An arginine on a strand of the target, a YlxR domain-containing protein from unclassified Lachnospiraceae, lay within reach of four side chains of the starting binder. Other basic residues and a patch of nonpolar side chains adjoined it. The binder, an 82-residue miniprotein of three helices, met this surface mainly through helix 2. All structures and binding effects described here were computed, and none was measured.

Target sequence: MMMTSIMKMTNISKNKSMNEKKIPMRICIGCNEPKSKKDLYRVVKLPDNTLVVDKTGKMNGRGAYICKNAECLDKAFHNGGFMRSFKMRISADQLETIKKELENDR

Starting binder: PSEIKKELKEIVKEKRQKLESKVKKLEKHRNSDEAEELKDQAQWVLSEVKDPKNVSEKKLIRKIRILDFEIEEVEEEIEKAQ

Backbone model:
Amino acid sequence: MMMTSIMKMTNISKNKSMNEKKIPMRICIGCNEPKSKKDLYRVVKLPDNTLVVDKTGKMNGRGAYICKNAECLDKAFHNGGFMRSFKMRISADQLETIKKELENDR
Amino acid sequence: PSEIKKELKEIVKEKRQKLESKVKKLEKHRNSDEAEELKDQAQWVLSEVKDPKNVSEKKLIRKIRILDFEIEEVEEEIEKAQ
């Protein structure tokens, strides 16, 4: 019987900081780890299928979150995270545009 | 494939079904920015954990962890609507 071992292997909820009721968490589509929204960029798909960085957090549209570093942006590009989130392929040009927007809004 | 891997795959399947059900409930109760973000994230999670034919135990455990996280987040948002 392996249920106890499986429960032990999958139990991660104890690592969540509970004083964090104050800061919502989201999953980075690059590294697949929960992070505080303050540590993430939100990327939004507009109706014309362009991706933009949502600097206000209030833009309407399909959104996804990514860590504030180039590594996770590249991971999402290579691991299909953008396709799974937005139902579209992202081009190298769109990726570069997003990178430039993130550099401007540190 | 070990018996552990087979059980992990069943757990993934069960938790995917639970998340799908909770997302439908969320859509009926909430029309807020937070609910829309969680719906978007849940759709991504469901795609990320889909059909793991050639997946390691380590990857299955990670899939279960993100499913649990997302289920909890969706459940909390549903409760706020009440």
């Amino acid at each position: 019987m392996m249920m106890t071992s499986i429960m032990k292997m999958t139990n991660i909820s104890k690592n969540k900081s509970m004083n964090e009721k104050k800061i919502p968490m989201r999953i980075c589509i690059g590294c697949n780890e929960p992070k505080s929204k303050k540590d993430l960029y939100r990327v939004v798909k507009l109706p014309d299928n362009t991706l933009v960085v949502d600097k206000t957090g209030k833009m309407n549209g399909r959104g996804a979150y990514i860590c504030k570093n180039a590594e996770c942006l590249d991971k999402a590009f290579h691991n299909g995270g953008f396709m799974r989130s937005f139902k579209m392929r992202i081009s190298a040009d769109q990726l570069e545009t997003i990178k430039k927007e993130l550099e401007n809004d540190r | 494939p070990s018996e552990i891997k087979k059980e992990l795959k069943e757990i993934v399947k069960e938790k995917r079904q639970k998340l799908e059900s909770k997302v439908k409930k969320l859509e009926k109760h909430r029309n807020s920015d937070e609910a829309e973000e969680l719906k978007d994230q849940a759709q991504w999670v469901l795609s990320e954990v889909k059909d793991p034919k050639n997946v390691s135990e380590k990857k299955l455990i990670r899939k279960i962890r993100i499913l649990d996280f997302e289920i909890e987040e969706v459940e909390e948002e549903i409760e706020k609507a009440q």

Each variant was made from the best design so far, called the reference, and compared with it. The first was E3R/E37I/W44L. Binder E3, in helix 1, had no steady partner. In helix 2, E37 formed salt bridges with target R26, K37 and R42 and a hydrogen bond to Y65, while W44 lay against target I27, I29, N32, R84 and S85. The variant was expected to reduce affinity greatly, and it could not be placed reliably on the target. Lost charge pairing or lost aromatic surface might have been responsible, but the replacements could not be separated.

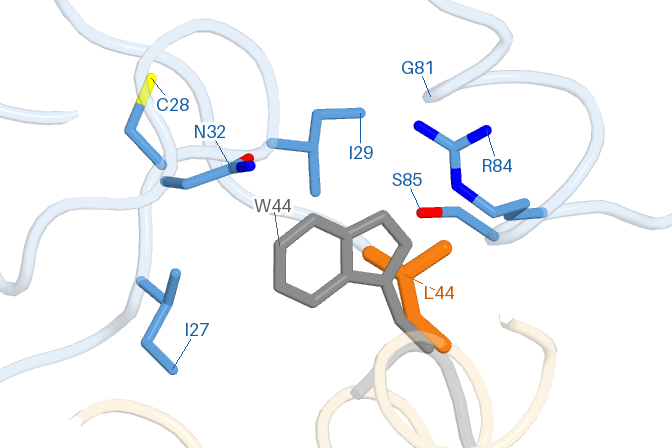
W44L overlaid on the reference pose near target I27, I29, R84 and S85, with the old side chain gray, the new one orange and target residues blue. Throughout, dashed lines are the polar contacts of just the one model drawn; only those that persist from model to model count as bonds in the text.

E34F/D40A replaced two acids in helix 2. E34 had paired with target R26 and K37, and D40 had paired with target R62 while hydrogen bonding to the G63 backbone. Predicted affinity fell steeply. No dependable binding mode emerged, plausibly because two carboxylates had been withdrawn from a basic surface.

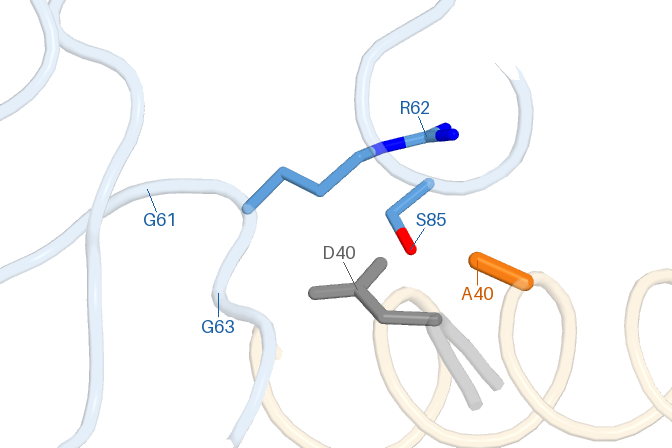
D40A beside target G61, R62 and G63.

In E34A/E48A, alanine replaced both the same partner of target R26 and K37 and a glutamate farther along helix 2, which had a salt bridge to target R84 and a hydrogen bond to N32. This pair was also expected to reduce affinity sharply. The complex was uncertain, and although alanine could make none of those polar interactions, neither replacement could be blamed individually.

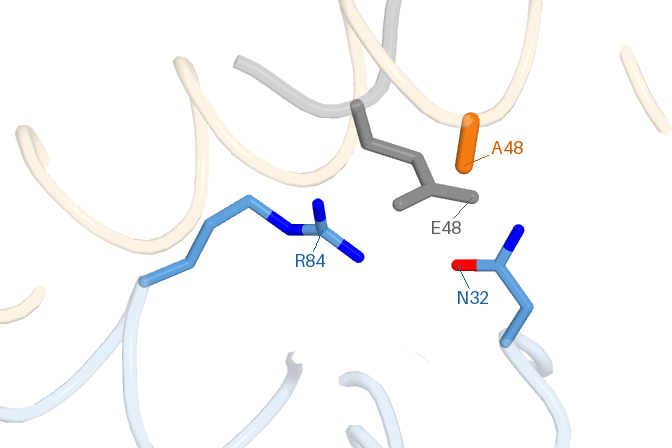
E48A with target N32 and R84.

I4L/E34F/E70A spanned all three helices. Besides the salt-bridging E34, it altered I4, which grazed target I6 and M9, and E70, which grazed target I27. A large loss of affinity was predicted, again without a credible pose. The recurrence of position 34 suggested that its charge mattered, although it had always been changed alongside other residues.

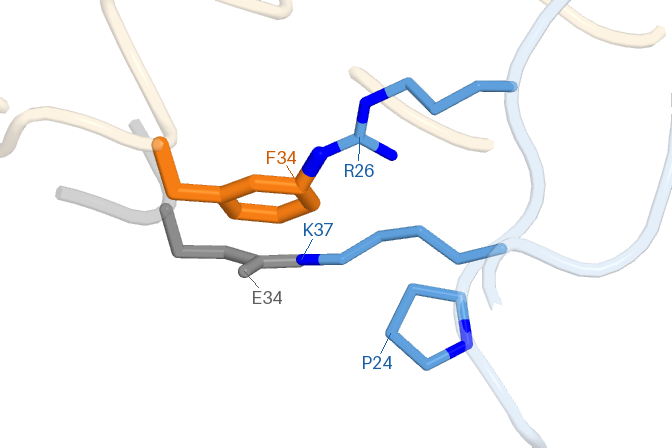
E34F near target P24, R26 and K37.

E37D/R62H/E73Q shortened the acid facing target R26, K37, R42 and Y65 and changed two residues of helix 3. Binder R62 had only brushed target C31 and N32, as E73 had target M25 and R26. The combination was expected to enhance affinity and became the reference. D37 kept all its predecessor's partners except target K37 and packed against R26. H62 and Q73 hydrogen bonded to the target backbone at N32 and M25, respectively, and binder I66 settled onto target I27. Better anchoring of helix 3 was a reasonable explanation, though the gain belonged to the three replacements jointly.

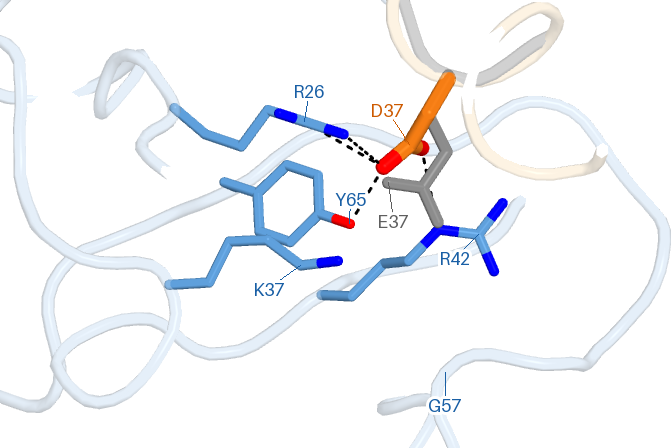
E37D among target R26, K37, R42 and Y65.

D40A was then made alone, removing the carboxylate that engaged target R62 and the G63 backbone. It was expected to reduce affinity substantially. Alanine still touched target R62 but made neither polar interaction. Binder Q43, I61 and R65 also lost their packing against target R62, M9 and I12, respectively, although H62 gained some against target N32. A methyl group apparently offered too little in exchange for the acid.

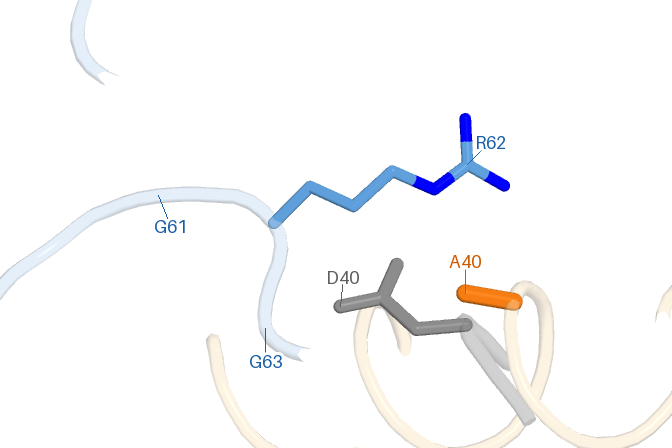
D40A facing target R62 and G63.

R65K/E72Q altered helix 3 where R65 rested on target I12 and E72 skimmed target S13. Predicted affinity was essentially unchanged, and the reference was retained. Neither new residue held a steady contact, so these peripheral interactions probably contributed little.

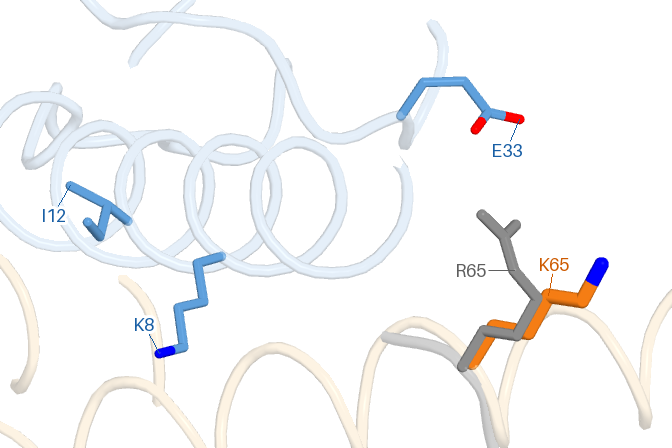
R65K near target K8, I12 and E33.

D40P/W44F combined a proline at the position facing target R62 and G63 with a smaller ring in place of the tryptophan spanning target I27, I29, N32, R84 and S85. The pair was expected to leave affinity about the same and was not adopted. P40 retained only packing against target R62, and F44 contacted target I29, R84 and S85. Either proline was better tolerated than alanine, or the phenylalanine offset its cost.

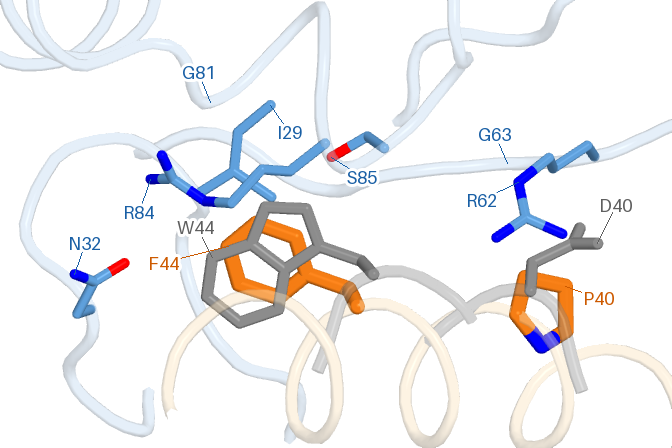
D40P and W44F with target I29, R62, G63, R84 and S85.

D40W/E70L again replaced the aspartate paired with target R62, together with the glutamate at the edge of target I27. No appreciable change in affinity was predicted, and the reference stood. W40 lay against target R62 and L70 against target I27. Binder W44 gained hydrogen bonds to target R84 and S85, and S47 gained one to R84, while E48 lost its bond to target N32. The added packing and rearranged bonds may have compensated for the missing acid.

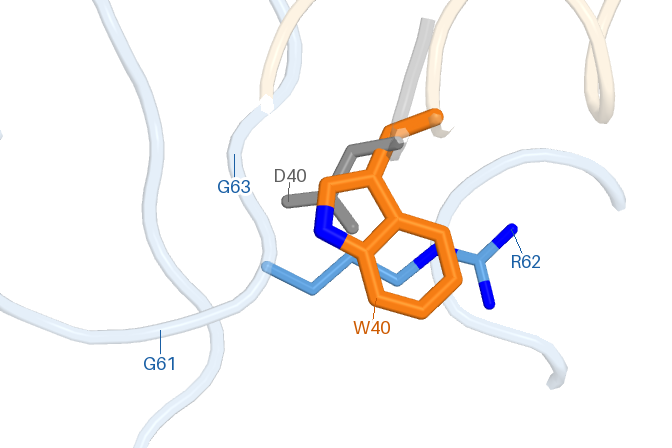
D40W alongside target G61, R62 and G63.

W44F alone changed the aromatic residue lying between the target's I27, I29 and N32 and its helical R84 and S85. This replacement was expected to enhance affinity and was carried forward. F44 kept target I29, R84 and S85 as partners but added none, so the contacts did not explain the gain. The smaller ring may simply have fitted more easily. The result also implied that D40P had cancelled a benefit in the earlier pair.

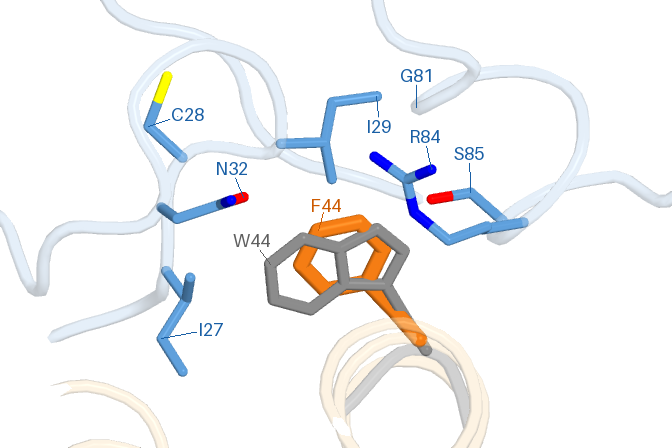
W44F amid target I27, I29, N32, R84 and S85.

E76D shortened a helix 3 acid that had no stable contact with the target. Expected affinity stayed level, and the replacement was not kept. The aspartate likewise found no partner, consistent with a position outside the main interface.

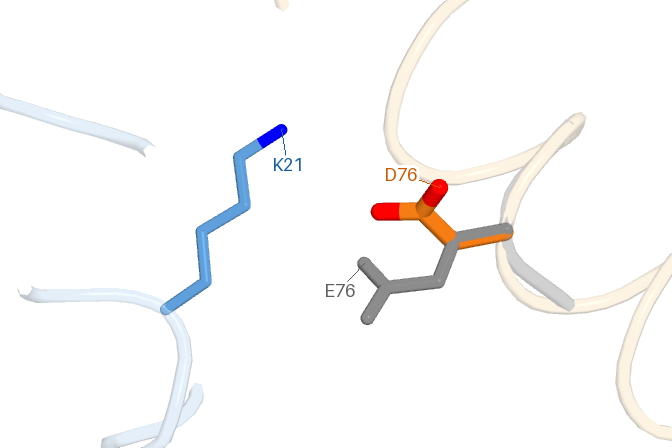
E76D near target K21, with the earlier binder overlaid on the new pose.

D37L put a nonpolar side chain of similar shape in place of the aspartate bound to target R26, R42 and Y65. It was expected to reduce affinity severely, and no reliable complex was obtained. Since leucine could neither pair with the arginines nor accept a hydrogen bond from the tyrosine, this single replacement pointed to a need for the carboxylate.

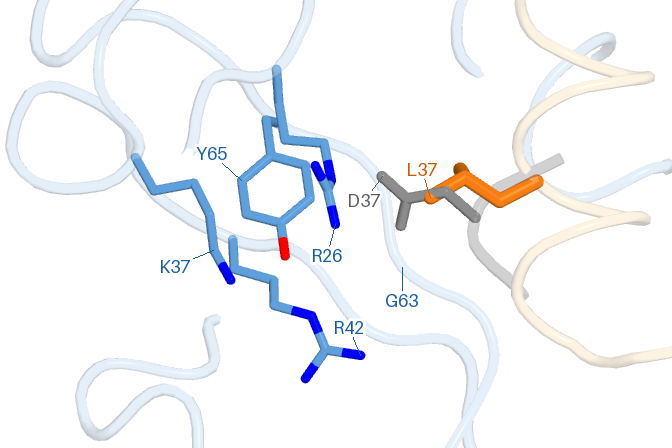
D37L among target R26, K37, R42 and Y65.

E34I/Q41E/F69I changed three residues facing the same target strand. E34 paired with target R26, Q41 packed against target R26 and I27 and hydrogen bonded to the I27 backbone, and F69 of helix 3 covered target M25, I27 and P34. Computed affinity dropped far below that of the reference, and the binder's placement became uncertain. Losing a salt bridge, an amide hydrogen bond donor or a broad ring could each have contributed.

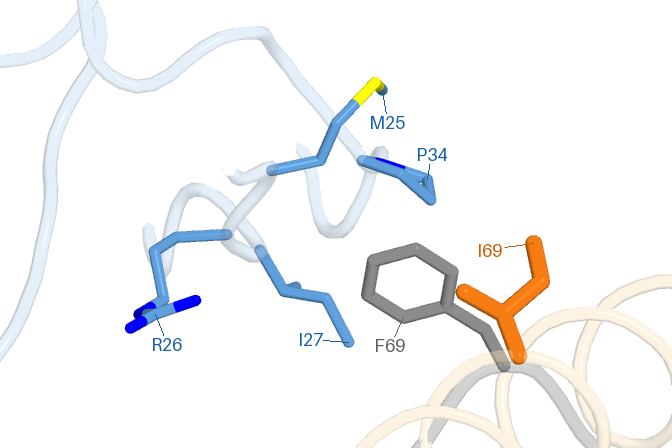
F69I overlaid on the reference pose beside target M25, I27 and P34.

I66L exchanged the helix 3 residue resting on target I27 for its isomer. The predicted effect on affinity was negligible, leaving the reference in place. L66 reached target N32 as well as I27, while binder D40 lost its salt bridge to target R62. These changes may have balanced, or both may have been minor.

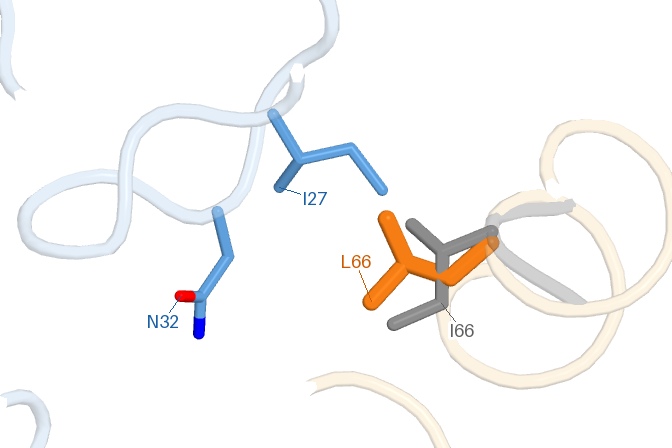
I66L with target I27 and N32, the earlier binder overlaid on the new pose.

D33V/E76D altered acids in helices 2 and 3, neither of which had a steady target partner. The variant was expected to reduce affinity and was set aside. V33 touched target K58, D76 formed a salt bridge with target K22, and packing against target R26 passed from binder D37 to L38. Because E76D alone had been neutral, D33V was the likelier cause, perhaps by removing negative charge near a basic region or by disturbing D37.

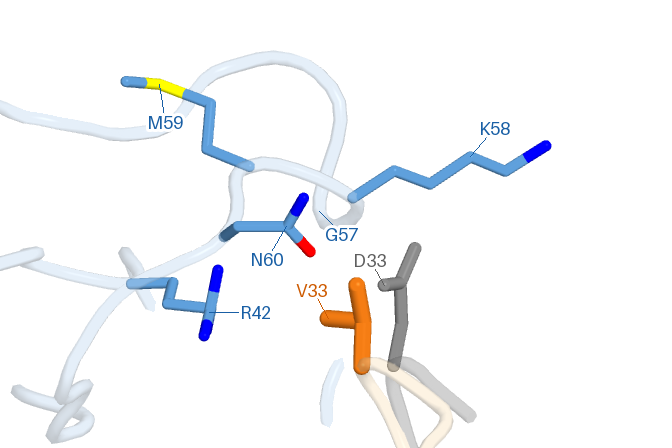
D33V near target R42, G57 and K58, with the earlier binder overlaid on the new pose.

E48L/I66L introduced two leucines. E48 had packed against target N32 and R84, with a hydrogen bond to the former and a salt bridge to the latter, and I66 had touched target I27. Together the replacements were expected to enhance affinity, and the variant became the reference. L48 preserved the packing without the polar bonds, and L66 extended over target I27, N32 and P34. As I66L alone had made no difference, the gain probably arose from E48L or from the two leucines acting together around target N32.

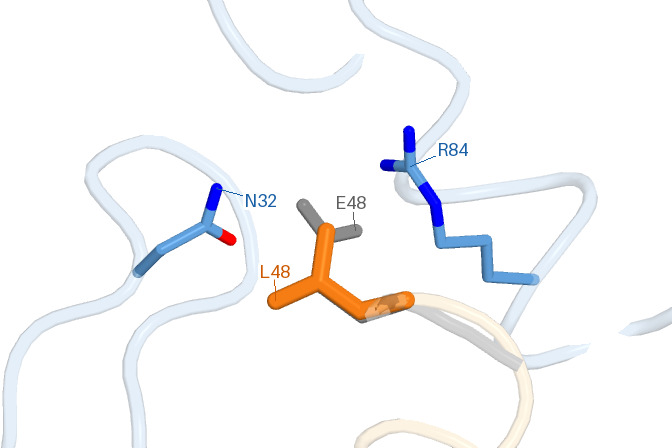
E48L beside target N32 and R84, with the earlier binder overlaid on the new pose.

This design, E37D/W44F/E48L/R62H/I66L/E73Q relative to the start, was the best overall. Its interface was modelled with confidence, and its predicted affinity far exceeded that of the starting binder.

Final binder: PSEIKKELKEIVKEKRQKLESKVKKLEKHRNSDEAEDLKDQAQFVLSLVKDPKNVSEKKLIHKIRLLDFEIEQVEEEIEKAQ

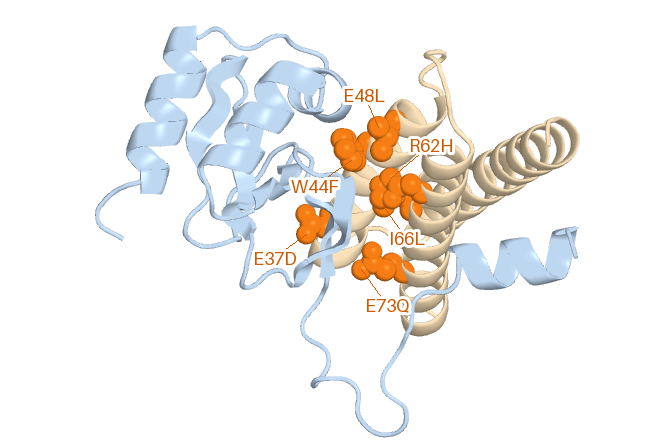
The final complex, with the target pale blue, the binder pale orange and side chains that differ from the start shown as orange spheres.

The predictions favored a binder whose helix 2 presented acids to the target's basic residues. The clearest cases were position 37, with aspartate facing target R26, R42 and Y65, and D40, facing target R62 and G63. Other residues at position 40 broke even only when accompanied by a second replacement. Retaining E34, Q41 and F69 also appeared prudent, although that evidence came from combined replacements.

Toward target I29, N32 and R84, the predictions preferred nonpolar packing, with phenylalanine over tryptophan at binder position 44 and leucine at 48 in company with L66. On helix 3, they favored H62 and Q73, introduced together with D37, as partners for the target backbone, whereas binder positions 65, 72 and 76 tolerated conservative changes. The replacements to avoid were aliphatic residues at 37, alanine at 40 and, less certainly, nonpolar residues at 33 and 34.